Design review: a minibinder for an EFTu-like domain

This site on a translation elongation factor EFTu-like domain-containing protein mixes aromatic and aliphatic side chains on beta strands with charged and polar groups, many in the adjoining loops. A binder has to cover the nonpolar surface while leaving polar groups with partners or access to water.

Target sequence: MAEEKKDLGREVGRITHYFDKIGVAVIELSGELKVGDTIVVTSHEKEFEQKVDSIQVEHQQVQQARPGDAVGLKVSQPVKEGDMAYLKQV

Starting minibinder, 92 residues: SNEFKRKLREILERQVKIFGEYDKEGRAVGPEIIDIIFESEDYADVVEEALEVAKKRVEKLKEIDPEKYEKLKKMINENLEIVREIKREMAQ

Co-folded model of the target and the binder:
Amino acid sequence: MAEEKKDLGREVGRITHYFDKIGVAVIELSGELKVGDTIVVTSHEKEFEQKVDSIQVEHQQVQQARPGDAVGLKVSQPVKEGDMAYLKQV
Amino acid sequence: SNEFKRKLREILERQVKIFGEYDKEGRAVGPEIIDIIFESEDYADVVEEALEVAKKRVEKLKEIDPEKYEKLKKMINENLEIVREIKREMAQ
């Protein structure tokens, strides 16, 4: 039996790079992201949640970032290019 | 030493500032991430990697703004050469 994927919520971005030596992911946003949001980062076989504590765009801490922005985010688990981020519904 | 860290930090901070002036969509690294980089043992490697990421991201500009693309690409390549020279000095 194949298992269906869970509904992960609205897609907000895609991992475009992972700095494994410092645990930082670069996420290219396809949706809005706000400080305080919780995202689910998933690849084919794993997922984890994390809270967005701060967002950096253009040397500035911002309260939200928009589709098309690239943001750096420290992540709690290793990720890879192509992994997806989803906004967890509250 | 501290001199190598200072030089590499200046390169990265300037690169991030210039991207902010020319390509709001291309920035991969901000001030908080810069601090994390230089707390790492591997800071020189991560600086080089960050510039390689910037090089990939600037490719999005090639069709959109070719003049800006060429200017940013040249600057990134020049900074990569400097970082690689610093890394060679660190290995002596």

All structures and outcomes here are computed, so experiments might show something different.

In the starting design, binder helix 3 lies against target Ile22, Val24, Gln56 and Gly72, while helix 4 covers target His17, Phe19 and Lys21. Helices 1 and 3 both reach target His59. Each candidate makes substitutions in the current lead, initially this design, and is compared with it.

G20E/E49K ranks worse. Binder Gly20, in helix 1, only grazes target Glu58, whereas binder Glu49, in helix 4, hydrogen-bonds to target His17 and rests against His17 and Phe19. The candidate cannot be placed reliably on the target, and neither substitution can be blamed separately.

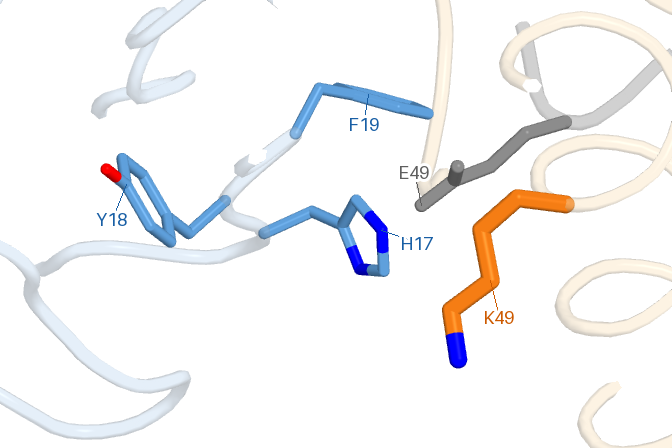
E49K, with the old side chain gray, the new one orange, and target His17, Tyr18 and Phe19 blue. Here and below, any dashes link polar atoms that lie close in one sampled model; the text follows the consensus of the predictions, so the two can differ.

V46A/E49R brings a large predicted loss. In the lead, Val46 of helix 4 contacts target Lys21 and Ile22. Alanine offers less nonpolar surface, and arginine reverses the charge beside target His17. Either could matter, but no dependable binding geometry emerges to show which.

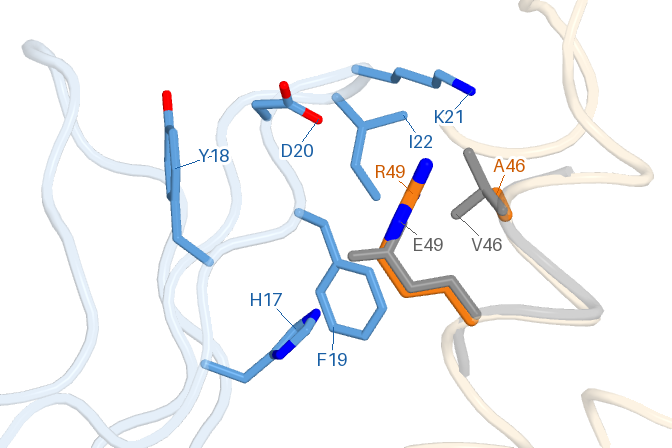
V46A/E49R overlaid on the lead's pose, beside target residues His17 through Ile22.

I33K/I34H is computed to be strongly unfavorable. Binder Ile33, in helix 3, sits on target Val24 and Gly72, while its neighbor Ile34 makes no lasting contact. The candidate's placement is uncertain. A charge on that nonpolar patch is a plausible cause, though the histidine may contribute.

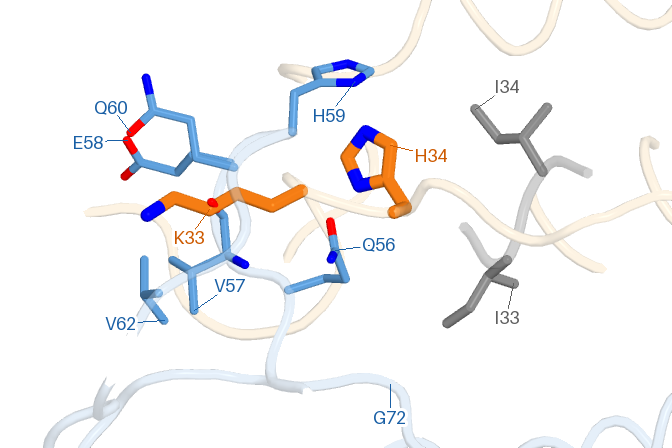
I33K/I34H overlaid on the lead's pose, near target Gln56, His59 and Gly72.

I33V leaves predicted affinity about level. Valine keeps the contact with target Val24 but no longer reaches Gly72, and binder Val46 picks up target Phe19. A smaller branched hydrocarbon seems adequate here, but the substitution is not carried forward.

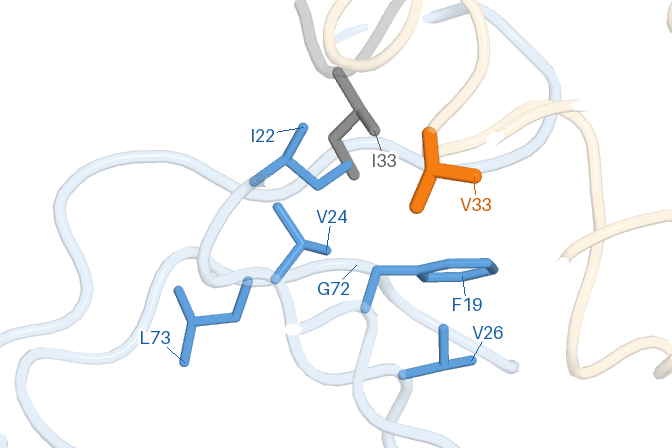
I33V with target Phe19, Val24 and Gly72.

With E49L, predicted affinity falls sharply. Leucine removes a negative charge near target Asp20, but it cannot hydrogen-bond to target His17, and the model finds no convincing pose. The glutamate's polar interaction appears to be worth more than any repulsion it incurs.

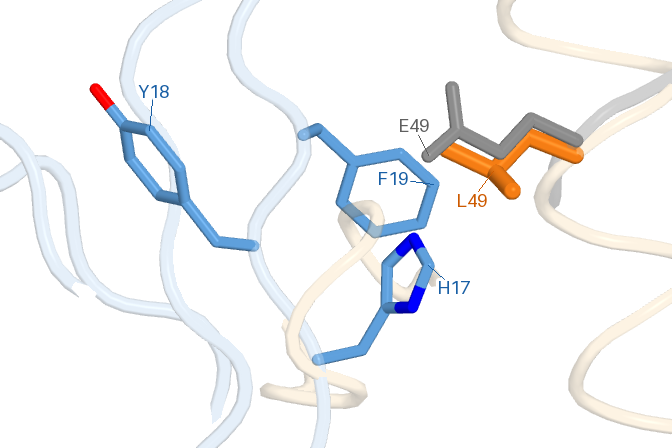
E49L overlaid on the lead's pose, with target His17, Tyr18 and Phe19.

P31R ranks about the same as the lead and is not kept. Binder Pro31, in helix 3, leans on target His59, whereas arginine only brushes target Gln56 and His59. The proline's packing therefore seems dispensable in this design.

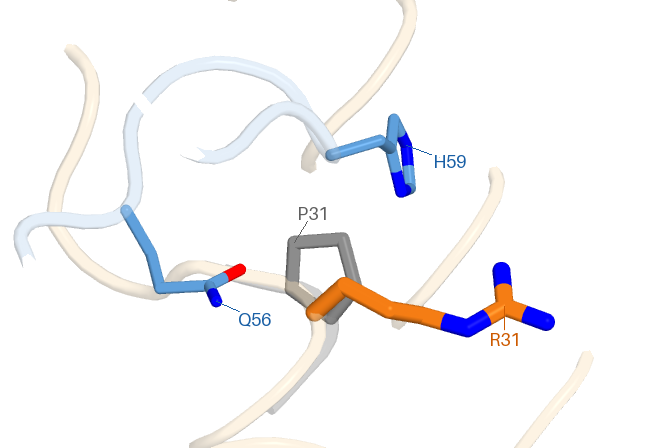
P31R with target Gln56 and His59.

P31N/S40W ranks far worse. Besides replacing that proline, it puts a bulky ring at binder Ser40, a loop residue that skims target Lys21 and Ile22. Since position 31 tolerates arginine, crowding by tryptophan is a reasonable suspicion, but there is no reliable pose, and asparagine may carry its own cost in a helix.

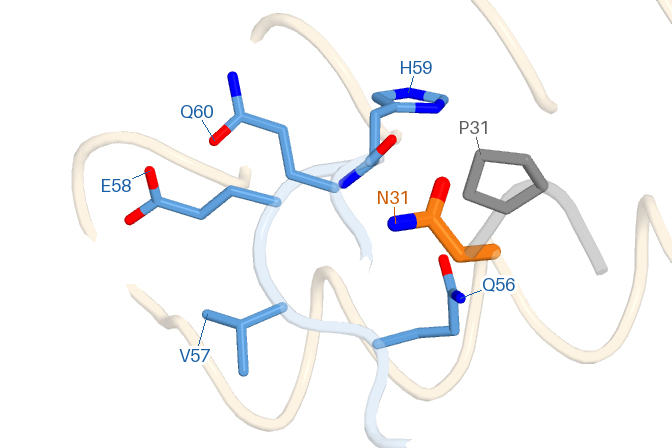
P31N overlaid on the lead's pose, beside target residues Gln56 through Gln60.

E13Y is computed to be roughly neutral. In binder helix 1, tyrosine turns a marginal contact with target His59 into direct packing, while binder Val53 loses target Phe19. The two effects may cancel, and the lead stands.

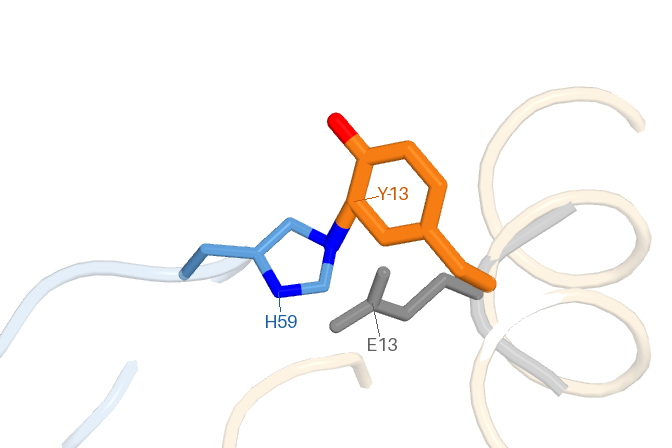
E13Y beside target His59, with the old binder overlaid on the new pose.

K60G makes little difference to the ranking and is not adopted. Glycine removes the salt bridge from Lys60, in binder helix 4, to target Glu28. That pair apparently adds little, as is common when water competes for both charges.

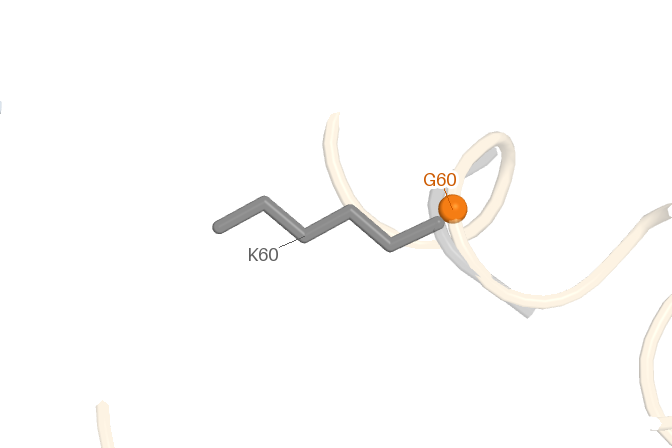
K60G, with the old binder overlaid on the new pose and no target residue near enough to draw.

I33K produces a large predicted loss. With lysine replacing the isoleucine that covers target Val24 and Gly72, the binder has no trustworthy placement, even without I34H. Given that valine is tolerated, the likely problem is burying a long, charged side chain.

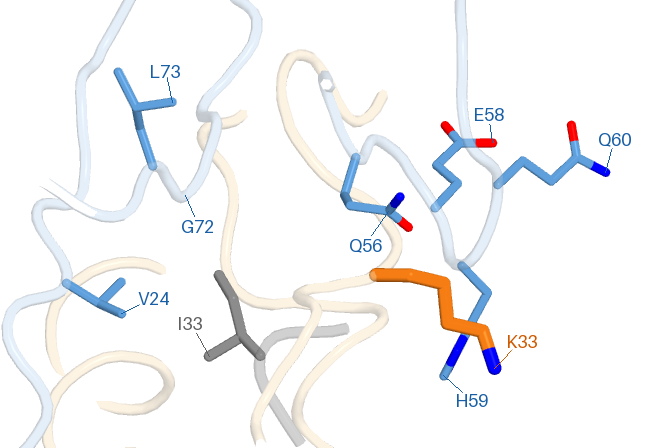
I33K overlaid on the lead's pose, near target Val24, Gln56 and Gly72.

V29I produces a large predicted gain and becomes the current lead. Binder Val29, in the loop before helix 3, has no persistent target contact, but isoleucine, one carbon larger, reaches target Phe19. The pose shifts and brings in helix 2: binder Glu25 meets target Val26, and binder Ala28 meets target Ala70 and Val71. Binder Val53 leaves target Phe19, and the salt bridge from binder Lys60 breaks. The gain probably reflects this broader repacking as well as the added carbon.

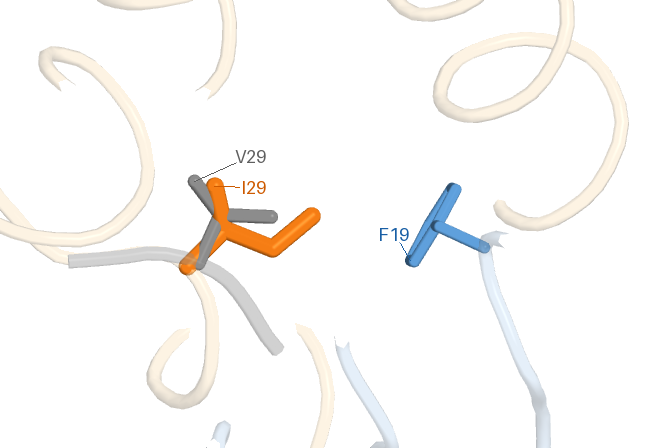
V29I with target Phe19.

G30H/K56H ranks far below the new lead. Binder loop residue Gly30 lightly touches target Gln56 and His59, while histidine there lies on target Val26 and Ala70. The pose moves, and the packing just acquired by binder Glu25 and Ala28 disappears. Binder position 56, in helix 4, has no stable contact either way, so displacement of helix 2 by His30 is the likelier explanation, though it is not tested alone.

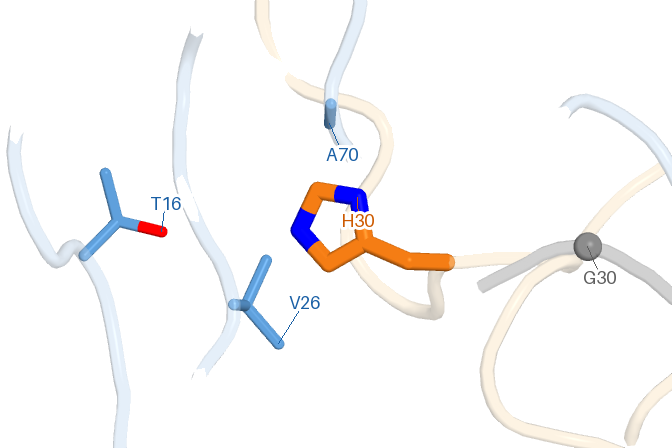
G30H with target Thr16, Val26 and Ala70, the old binder overlaid on the new pose.

For E49K, predicted affinity falls steeply. The lead's glutamate still hydrogen-bonds to target His17, and the lysine variant yields no well-defined complex. A positive charge might look attractive near target Asp20, but lysine, like arginine and leucine, lacks a side-chain hydrogen-bond acceptor, which may be what His17 needs.

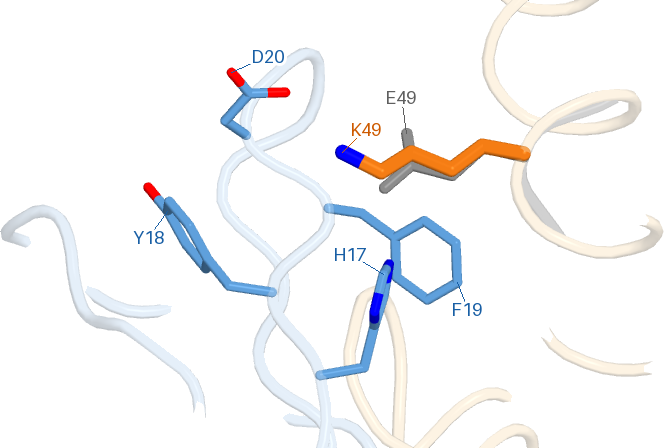
E49K overlaid on the lead's pose, with target His17, Tyr18, Phe19 and Asp20.

R6K/E25F is computed to be strongly favorable, and both substitutions join V29I in the current lead. Binder position 6, in helix 1, has no regular target contact before or after. Binder Glu25 hydrogen-bonds to target Thr16 and contacts Thr16, Val26 and Ala70, but lies near the like charge of target Glu28. Phenylalanine removes that charge and settles against target Phe19 and Val26. Binder Gly26 also gains a backbone hydrogen bond to target His59, and binder Ile36 and Val46 reach target Lys74 and Phe19, respectively. The contacts point to the aromatic ring as the cause, although no candidate isolates it.

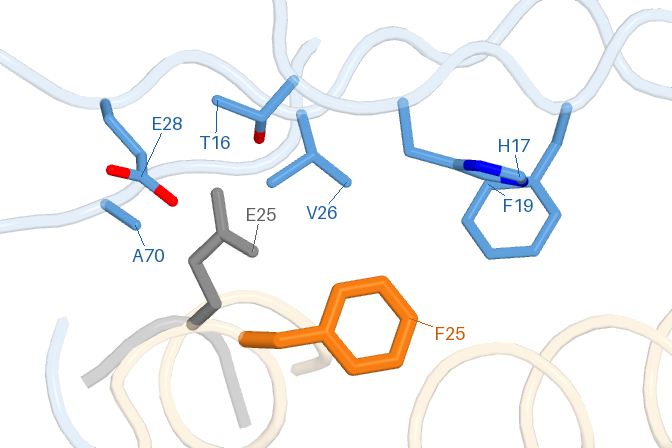
E25F with target Thr16, Phe19, Val26 and Glu28.

P31A/V46P gives a predicted loss. Binder Ala31 contacts target Gln56 and makes a backbone hydrogen bond to target His59, while the one from binder Gly26 is lost. Proline at binder position 46 keeps target Ile22 but gives up Phe19 and Lys21. Reduced packing and proline's strain on helix 4 may outweigh a salt bridge gained between binder Asp45 and target Lys21.

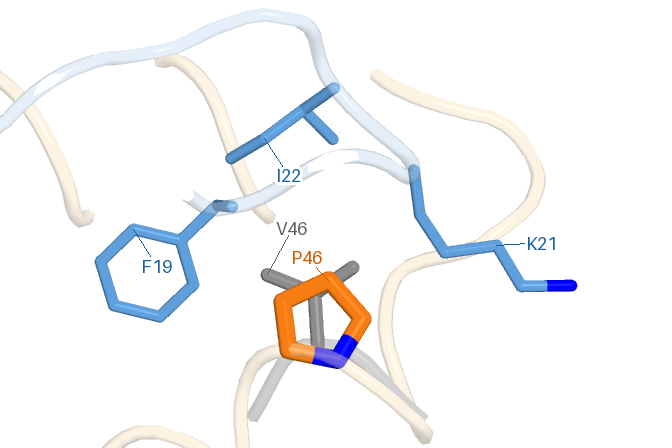
V46P with target Phe19, Lys21 and Ile22.

S40K/E49L ranks much worse. Binder Lys40 goes beyond serine's slight contact, hydrogen-bonding to the backbone of target Lys21 and resting on Ile22. Binder Arg27 adds a salt bridge and backbone hydrogen bond with target Glu58, and binder Phe25 reaches target His17. However, binder Leu49 loses target His17 and Phe19 and scarcely reaches Lys21, while binder Ile29, Pro31 and Ile36 lose target Phe19, His59 and Val24, respectively. Consistent with E49L alone, the new contacts seem unable to make up for the glutamate.

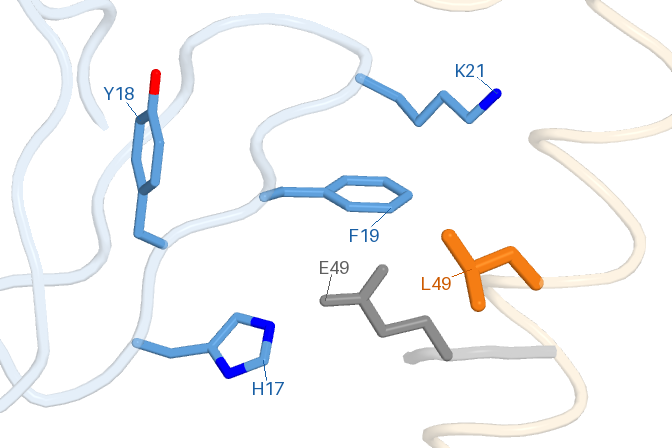
E49L with target His17, Tyr18, Phe19 and Lys21.

K24Y/E32H is computed to be highly unfavorable. Binder Lys24, in helix 2, lies against target Glu28 and Ala70 and hydrogen-bonds to the backbone of target Gly68. Tyrosine keeps the packing but bonds to target Thr16 instead, and removes a positive charge near Glu28. In helix 3, histidine keeps binder Glu32's backbone hydrogen bond to target Gln56 but loses its packing there and its bond to target Ser54. Binder Gly26 also loses its bond to target His59. Either substitution could be responsible.

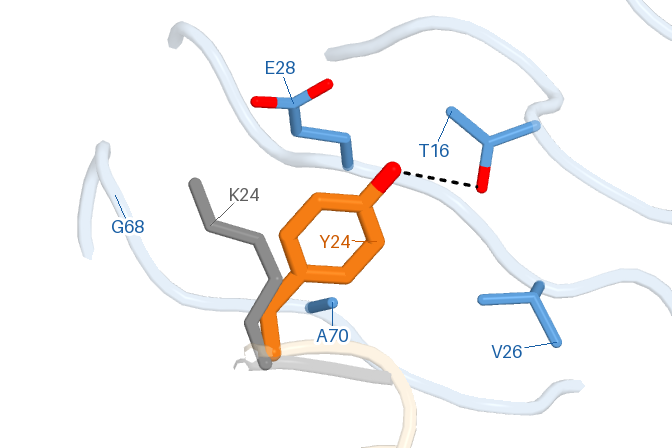
K24Y with target Thr16, Glu28, Gly68 and Ala70.

The best design overall is R6K/E25F/V29I, which ranks far better than the start and has a confidently predicted interface.

Final sequence: SNEFKKKLREILERQVKIFGEYDKFGRAIGPEIIDIIFESEDYADVVEEALEVAKKRVEKLKEIDPEKYEKLKKMINENLEIVREIKREMAQ

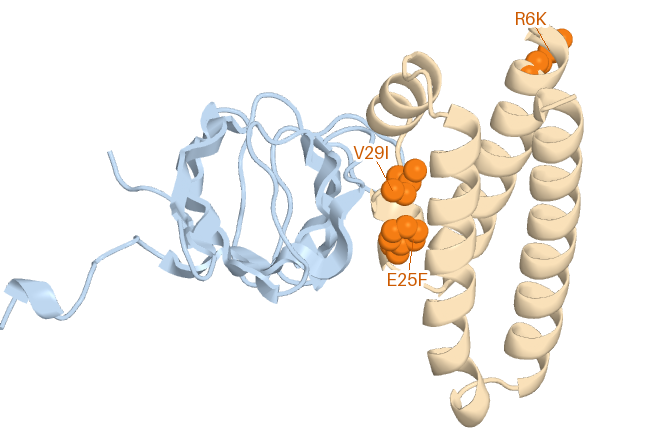
The final complex, with the target pale blue, the binder pale orange and the side chains of R6K/E25F/V29I as orange spheres.

The predictions favor a binder that surrounds target Phe19 and Val26 with nonpolar side chains: isoleucine at binder position 29 and, on the evidence of a paired substitution, phenylalanine at 25, supported by Val46 and Ala50. Binder Ala28 and Ile36 extend the packing, and position 33 suits isoleucine or valine against target Val24. Among polar contacts, the clearest preference is glutamate at binder position 49, facing target His17. Binder Lys24 and Glu32 are worth keeping, though their separate contributions are unknown.

The predictions argue against lysine at binder position 33 and against leucine or a positive charge at 49. Less certainly, since these were changed only in pairs, they disfavor bulk at 30 or 40 and alanine or proline at 46. Peripheral salt bridges appear to count for less than close packing on the strands and the hydrogen bond to target His17.